# Substitutions in an antibody against a carboxymuconolactone decarboxylase family protein

The surface this antibody Fv covers is mostly helical, mixing charged and hydrophobic side chains with a few short stretches of loop. It belongs to a carboxymuconolactone decarboxylase family protein from Hyphomicrobiales. All structures and binding effects here were computed, and none was measured.

Target sequence: MAIDLDRIPSTYLQDYHPEVGDSFKAMRQAIATGPLDYETCEYIVIASFAQAGFEEPLKIHVTRMLNRGTPIANVKHAVEVTLGATTPLFAVVRALRWIDEAVAENAKA

Starting Fv: VH: QVQLQQSGPELVRPGVSVKISCKGSGYTFTNHPMHWVKQSHAKSLEWIGVFYTKYDAPNYNQKFKGRATMTVDKSSSTAYMELARLTSEDSAIYYCARGTDYGLPYYSMEYWGQGTSVTVSS VL: DIVLTQSPASLAVSLGQRATISCRASESVEFWELDYLNWFQQKPGQPPKLLISAASKLESGVPARFIGSGSGTDFSLNIHPVEEDDTAMYFCQQDNKQPLTFGGGTKLEIK

Predicted complex (target, then binder):
Amino acid sequence: MAIDLDRIPSTYLQDYHPEVGDSFKAMRQAIATGPLDYETCEYIVIASFAQAGFEEPLKIHVTRMLNRGTPIANVKHAVEVTLGATTPLFAVVRALRWIDEAVAENAKA
Amino acid sequence: QVQLQQSGPELVRPGVSVKISCKGSGYTFTNHPMHWVKQSHAKSLEWIGVFYTKYDAPNYNQKFKGRATMTVDKSSSTAYMELARLTSEDSAIYYCARGTDYGLPYYSMEYWGQGTSVTVSS
Amino acid sequence: DIVLTQSPASLAVSLGQRATISCRASESVEFWELDYLNWFQQKPGQPPKLLISAASKLESGVPARFIGSGSGTDFSLNIHPVEEDDTAMYFCQQDNKQPLTFGGGTKLEIK
Repeated sequence: MAIDLDRIPSTYLQDYHPEVGDSFKAMRQAIATGPLDYETCEYIVIASFAQAGFEEPLKIHVTRMLNRGTPIANVKHAVEVTLGATTPLFAVVRALRWIDEAVAENAKA
Repeated sequence: QVQLQQSGPELVRPGVSVKISCKGSGYTFTNHPMHWVKQSHAKSLEWIGVFYTKYDAPNYNQKFKGRATMTVDKSSSTAYMELARLTSEDSAIYYCARGTDYGLPYYSMEYWGQGTSVTVSS
Repeated sequence: DIVLTQSPASLAVSLGQRATISCRASESVEFWELDYLNWFQQKPGQPPKLLISAASKLESGVPARFIGSGSGTDFSLNIHPVEEDDTAMYFCQQDNKQPLTFGGGTKLEIK
């Protein structure tokens, strides 16, 4: 089966190496049993992608939050709150621009 | 005990609007999105859209955008769906369905209203 | 839009045997920790009833003889052993990408 390079990384891994992909999925499911609700976990994940400079995963997760009705201001604020801790100004602004791009791309869909 | 109570059957002429109500009870209304689904016949289920009660915002299936209007009244825990400019193709059963709590990762339509039959006849 | 193709369109199964209903998605309904694929049962004159969420999570009050499986694009609902009460329409439904979409439905009869 041909691998769709537009798929998310965990899906690629599961197609390529099912045992490893299944283990990643199980690990994510175990993490999800923790006390933080899904939206809070996604804000943390998005802020981590912003700090790391991971454009595509950030946009994928932002789009999913928008399609759950989450206000764009909340997503942006999750990124902003890391400024002054470990995320420098340029990375925060870069991520805020990526969020704007994801909103524009989602509006065309 | 979660319950979704819909308004009664509608028999209407083409060209008018219908507004269906869905009153939720037994849960915190603003902790769950409200979906609307059309069923024209036994094998034809179509998602109309979802109202995000927490964020006071709708999202519509493009097929229904411009004709369907979803609103809520939080004080009465009641959702509404209005469908305009009805034709015979709009004759169907319309359901409200409560989605999962916003704190969970998935959108499962856990509880459904009893359905509202809309018949459009000339 | 993600198209869900169910097969068969109808089946008749002897009491106590196994019914298998498949659902194929036109694109993956998997994201990170979950497959966003649900199964519904609908009896005549009733609203749909959620049986399975997240491909395999059995909903409260649903008998363990209903088993959902699969991932990505290929999913199945197994009913074993089938009982008289299982005569119904069955739908898969995805909530990975809006608009949310349903399969074309499978009619199960107990012969």

Heavy-chain residues carry the prefix H:, light-chain residues L:, and target residues none. Numbering is sequential along each chain. Each variant was compared with the parent sequence, the best design up to that point.

## H:L104→F

Carrying H:L104→F, the binder was predicted to hold the target about as well as the parent sequence did. This CDR-H3 residue hydrogen-bonded to R68 through its backbone, and phenylalanine did the same. A main-chain bond can survive a change of side chain, which may explain the indifference. Leucine stayed.

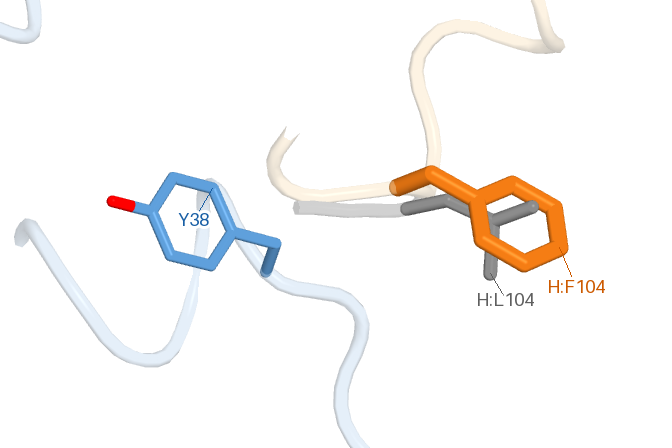
H:L104→F near Y38, with the old side chain in gray, the new one in orange and the target in blue. Each close-up shows one of several predicted models, with close polar atoms joined by dashes; the text follows the consensus of the predictions, so the two can differ.

## H:Y52→F

With H:Y52→F, predicted binding went up. The CDR-H2 tyrosine had rested against R68 and G69 and hydrogen-bonded to the backbone of N67. Phenylalanine kept the packing and gave up the bond, so the contacts alone do not explain the gain. Perhaps the hydroxyl cost more to strip of water than its bond repaid. This variant became the parent sequence.

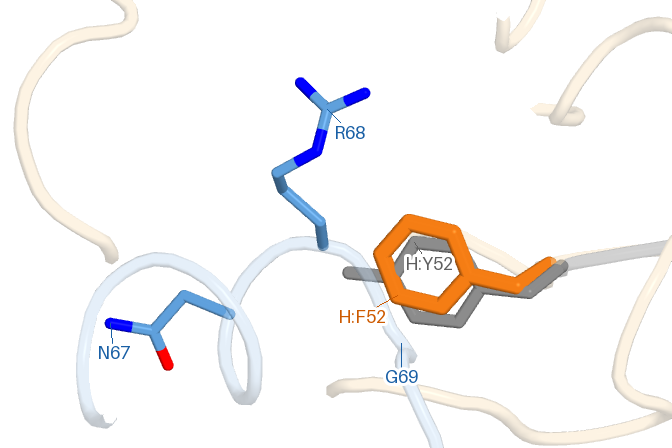
H:Y52→F with N67, R68 and G69.

## H:Y55→M and L:F31→M

Versus the parent sequence, H:Y55→M with L:F31→M was predicted to bind far worse. In CDR-H2, methionine still reached G69 and P71 but lost the tyrosine's contact with T70 and its hydrogen bond to E39. In CDR-L1, methionine kept I60 and R64 but let go of I8 and H61. Flexible chains seemed poor replacements for flat rings, though the blame could not be divided. Both were dropped.

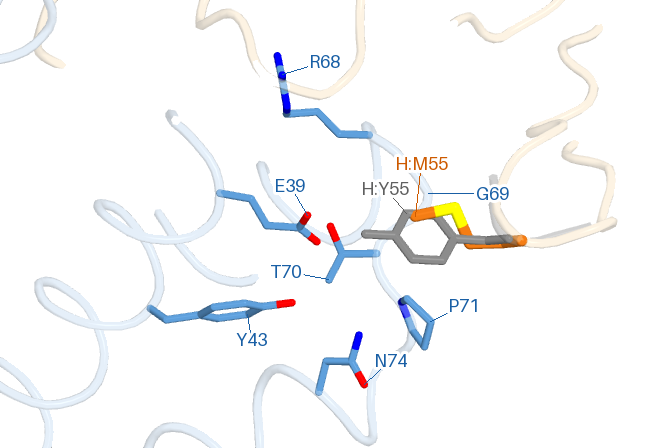
H:Y55→M with E39, G69, T70 and P71.

## L:F31→Y and L:W32→M

The pairing of L:F31→Y and L:W32→M came out worse than the parent sequence in predicted binding. The CDR-L1 tryptophan had spanned F24, R28, V45, F49 and H61, whereas methionine reached only H61. The tyrosine beside it lost I8 and H61. A new salt bridge from L:E33 to R28 apparently could not make up for the thinner packing, and neither substitution was kept.

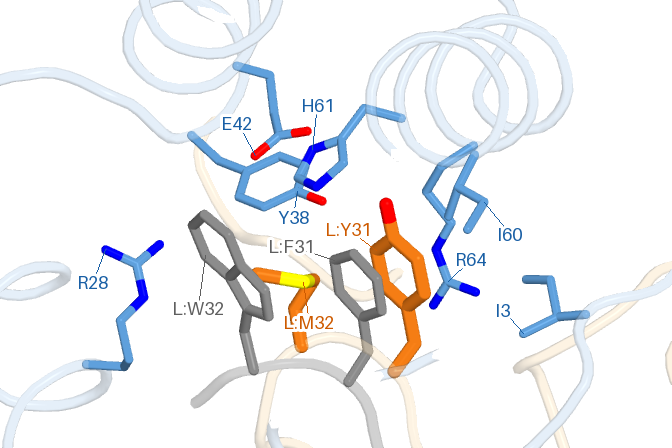
L:F31→Y and L:W32→M with R28, I60, H61 and R64.

## H:Y107→I and L:F31→Y

The modelled binding outcome for H:Y107→I with L:F31→Y was a wash. In CDR-H3, isoleucine only grazed R68, which the tyrosine had both leaned on and hydrogen-bonded. With L:W32 intact, L:Y31 kept all the phenylalanine's contacts and added a hydrogen bond to H61. That suggested the tryptophan mattered in the previous loss, although the present substitutions could have offset each other. The parent sequence stood.

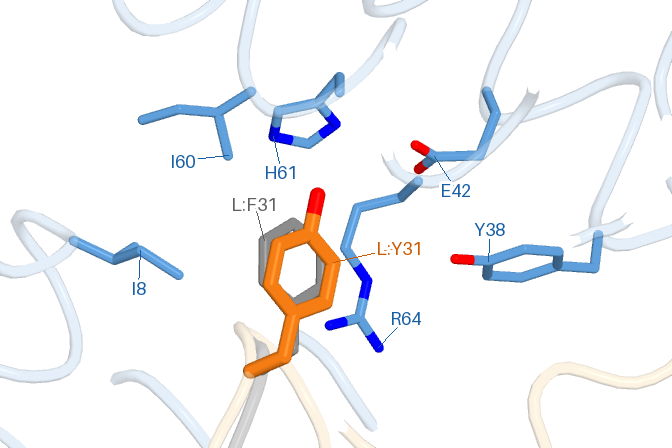
L:F31→Y with I8, I60, H61 and R64.

## L:F31→Q and L:W32→H

As a result of L:F31→Q and L:W32→H, a great deal of predicted affinity was lost. Glutamine hydrogen-bonded to R64 and histidine to H61, but the contacts these positions had made with I8, F24, R28, V45 and F49 disappeared. H:P105 and H:Y107 also lost hydrogen bonds with R68. Polar bonds probably could not replace the burial of large rings in this partly hydrophobic patch. The pair was discarded.

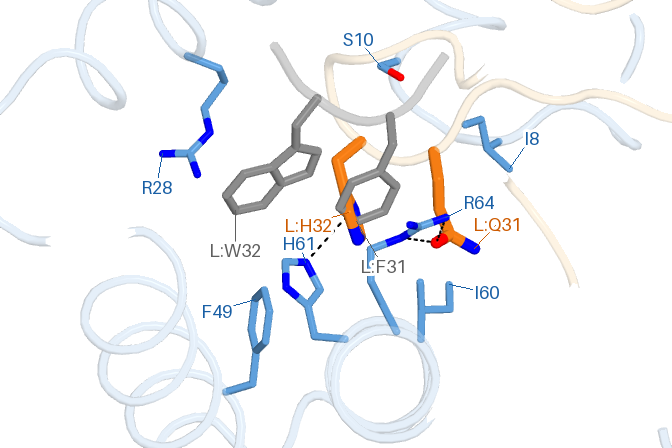
L:F31→Q and L:W32→H with I8, R28, F49, H61 and R64.

## L:S28→D and L:E30→D

With L:S28→D and L:E30→D, the computed interaction roughly matched that of the parent sequence. Both CDR-L1 residues had only skimmed the target. L:D28 formed a salt bridge with R7 and settled against T11, while L:D30 hydrogen-bonded to T11. Water competes well for such groups at an interface's edge, which may be why they brought no clear benefit. Neither was adopted.

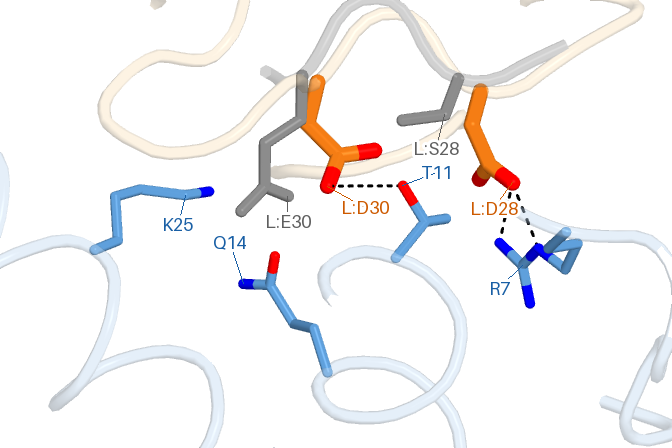
L:S28→D and L:E30→D with R7, T11, Q14 and K25.

## H:Y102→R and L:N96→H

Predicted binding went down with H:Y102→R and L:N96→H. In CDR-L3, histidine preserved the asparagine's hydrogen bonds to R64. In CDR-H3, arginine lost the tyrosine's backbone bond to R68 and merely brushed P35. The binder shifted, and H:G103, H:L104 and H:P105 lost their backbone bonds to Y38 or R68. Disturbing that network plausibly caused the loss, though neither substitution was tested alone. Both were left behind.

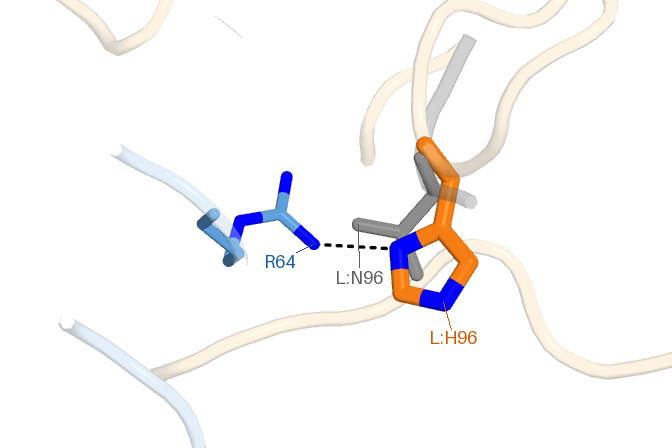
L:N96→H with R64.

## H:L104→S

Against the parent sequence, H:L104→S was predicted to bind about equally well. Serine kept the backbone hydrogen bond to R68, as phenylalanine had. With small polar, aliphatic and aromatic residues all faring alike, the main chain appeared to do the work here. Leucine was retained.

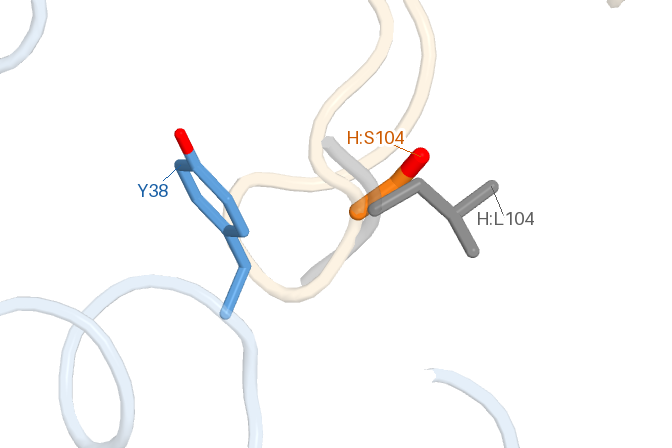
H:L104→S near Y38.

## H:G103→K and H:Y107→L

The variant combining H:G103→K and H:Y107→L came out ahead in predicted binding. Lysine preserved the glycine's backbone-to-backbone bond with Y38 and laid its side chain against D37. A positive charge should suit that acidic neighbor, although no salt bridge appeared. Leucine gave up the tyrosine's hydrogen bonds to R68 and made only faint contact. Neither could be credited alone, and both entered the parent sequence.

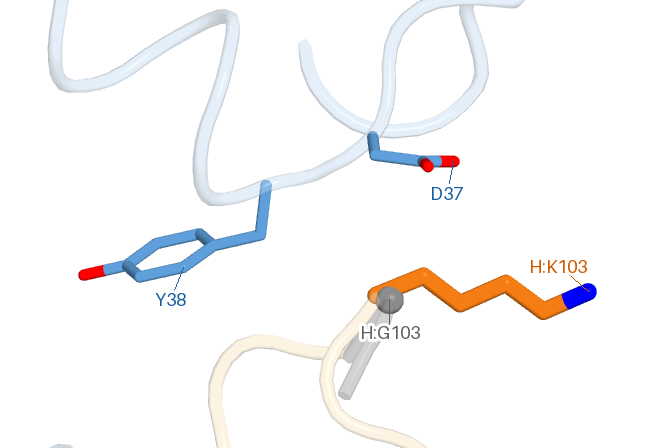
H:G103→K with D37 and Y38.

## H:K103→E and H:L104→S

For H:K103→E with H:L104→S, the predicted binding outcome was a loss. Glutamate still lay against D37, and the backbone bonds to Y38 and R68 survived. Since H:L104→S had been neutral in an earlier background, the likelier cause was the negative charge beside D37. Farther away, L:F31 also lost I8 and L:W32 lost F24. The parent sequence was unchanged.

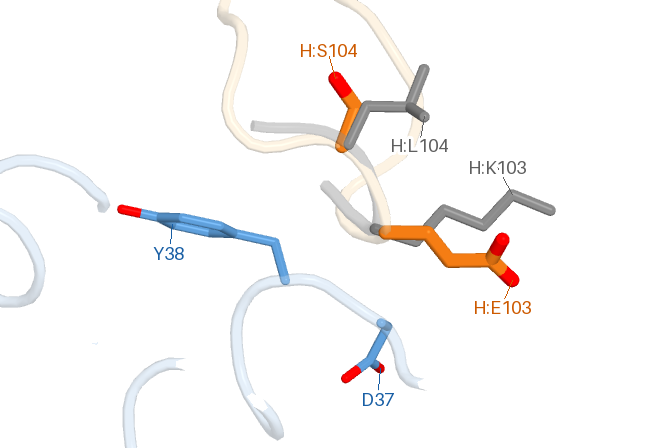
H:K103→E and H:L104→S with D37 and Y38.

## H:A57→N and L:L100→Y

Through H:A57→N and L:L100→Y, predicted affinity was gained. Neither original residue had made lasting contact with the target. The CDR-H2 asparagine nestled against G69 and hydrogen-bonded to its backbone, which a glycine leaves accessible. The CDR-L3 tyrosine just reached N67. The asparagine offered the more visible explanation, but the two were never separated. Both were carried forward.

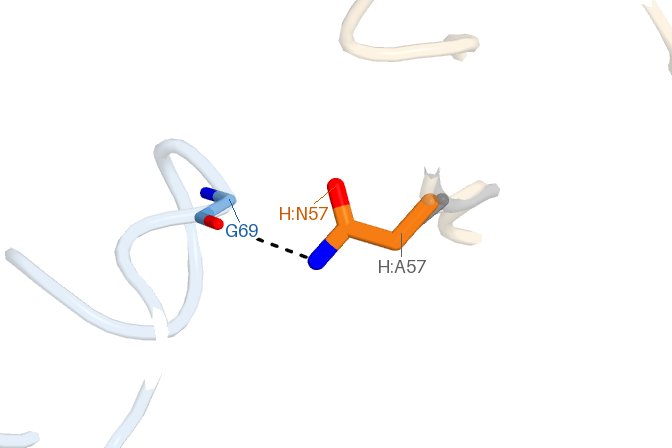
H:A57→N with G69.

## L:F31→I

Carrying L:F31→I, the binder formed a weaker predicted interaction than the parent sequence. Isoleucine kept I8 and R64 but lost I60 and H61. This lone substitution suggested that hydrophobicity was not enough, and that the site needed the reach and flat face of a ring. Phenylalanine stayed.

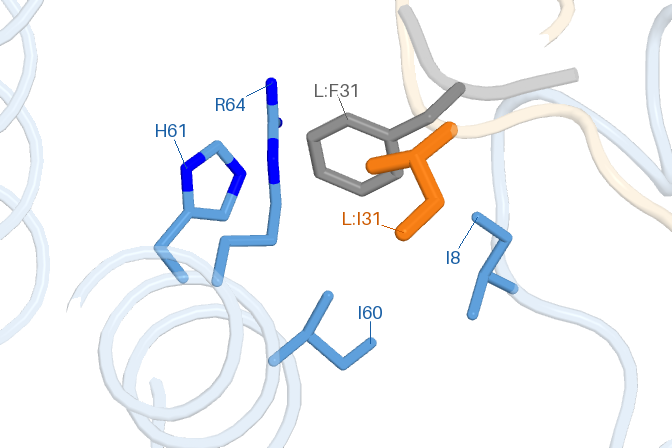
L:F31→I with I8, I60, H61 and R64.

## H:F52→L and H:Y55→W

With H:F52→L and H:Y55→W, modelled binding fell sharply. Leucine kept G69 but lost R68. Tryptophan held only P71, losing G69, T70 and the hydrogen bond to E39. CDR-H2 seemed to need particular ring shapes against this loop, though either substitution could have dominated. Both were rejected.

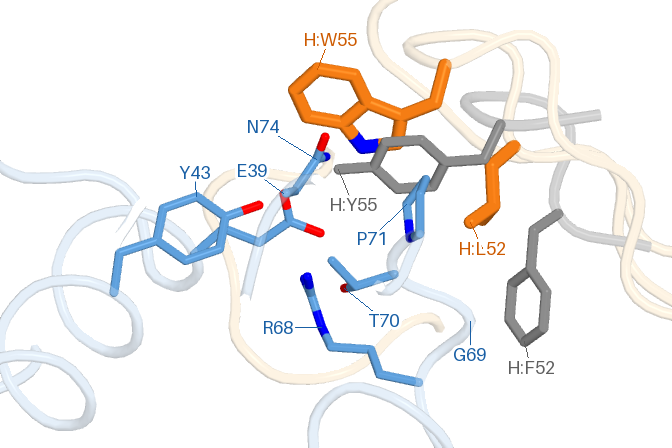
H:F52→L and H:Y55→W with E39, R68, G69, T70 and P71.

## H:P105→E and L:L34→H

Compared with the parent sequence, H:P105→E with L:L34→H was expected to bind about the same. In CDR-H3, glutamate reproduced the proline's packing against Y38 and its backbone bond to R68. The CDR-L1 histidine, like the leucine before it, barely met the target. With the local contacts so little altered, a neutral result made sense. Neither was kept.

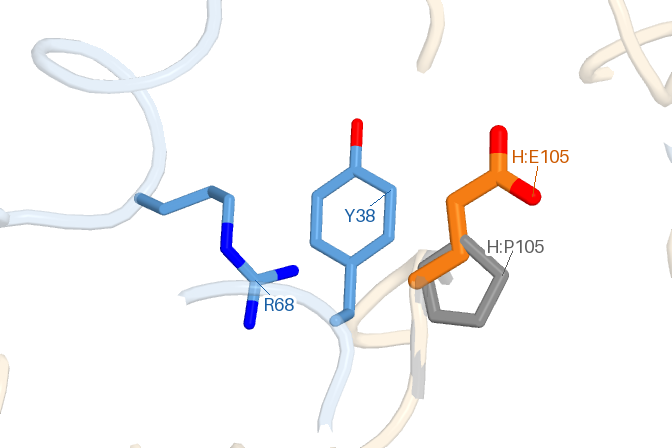
H:P105→E with Y38 and R68.

## The resulting design

The best design carried H:Y52→F, H:A57→N, H:G103→K, H:Y107→L and L:L100→Y. It was predicted to bind far better than the starting Fv, with a confidently modelled interface.

Its sequence: VH: QVQLQQSGPELVRPGVSVKISCKGSGYTFTNHPMHWVKQSHAKSLEWIGVFFTKYDNPNYNQKFKGRATMTVDKSSSTAYMELARLTSEDSAIYYCARGTDYKLPYLSMEYWGQGTSVTVSS VL: DIVLTQSPASLAVSLGQRATISCRASESVEFWELDYLNWFQQKPGQPPKLLISAASKLESGVPARFIGSGSGTDFSLNIHPVEEDDTAMYFCQQDNKQPYTFGGGTKLEIK

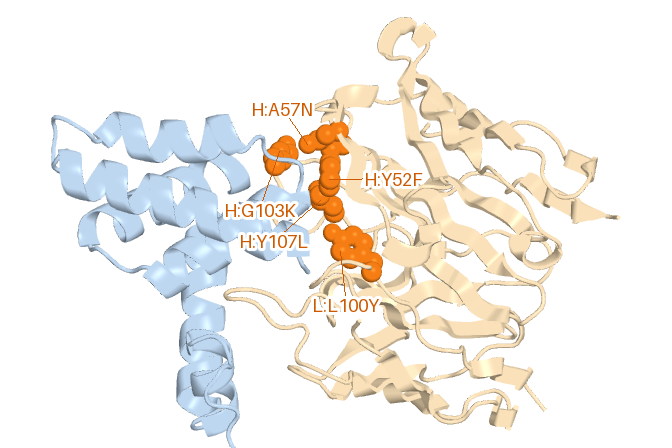
The final complex, with the target in pale blue, the binder in pale orange and the side chains that differ from the start as orange spheres.

## What this target wants

The predictions favored large aromatics in CDR-L1: phenylalanine, or possibly tyrosine, at L:31 against I8, I60, H61 and R64, and tryptophan at L:32 across F24, R28, V45, F49 and H61. In CDR-H2 they favored H:F52 against R68 and G69, and H:Y55 linking E39 to the G69–P71 loop. H:N57 suited the backbone of G69, though its benefit was seen only together with L:Y100.

CDR-H3 held Y38 and R68 largely through its backbone, leaving latitude at H:104 and probably H:105. Lysine at H:103, beside D37, was favored in company with leucine at H:107. The salt bridges from H:K54 to E39 and L:D35 to K25 remained in the final model, but those residues were never varied.

The predictions argued against replacing the rings at H:52, H:55, L:31 and L:32 with aliphatic or small polar side chains, and cast doubt on tryptophan at H:55. They also disfavored an acid beside D37 and changes that dislodged the CDR-H3 backbone.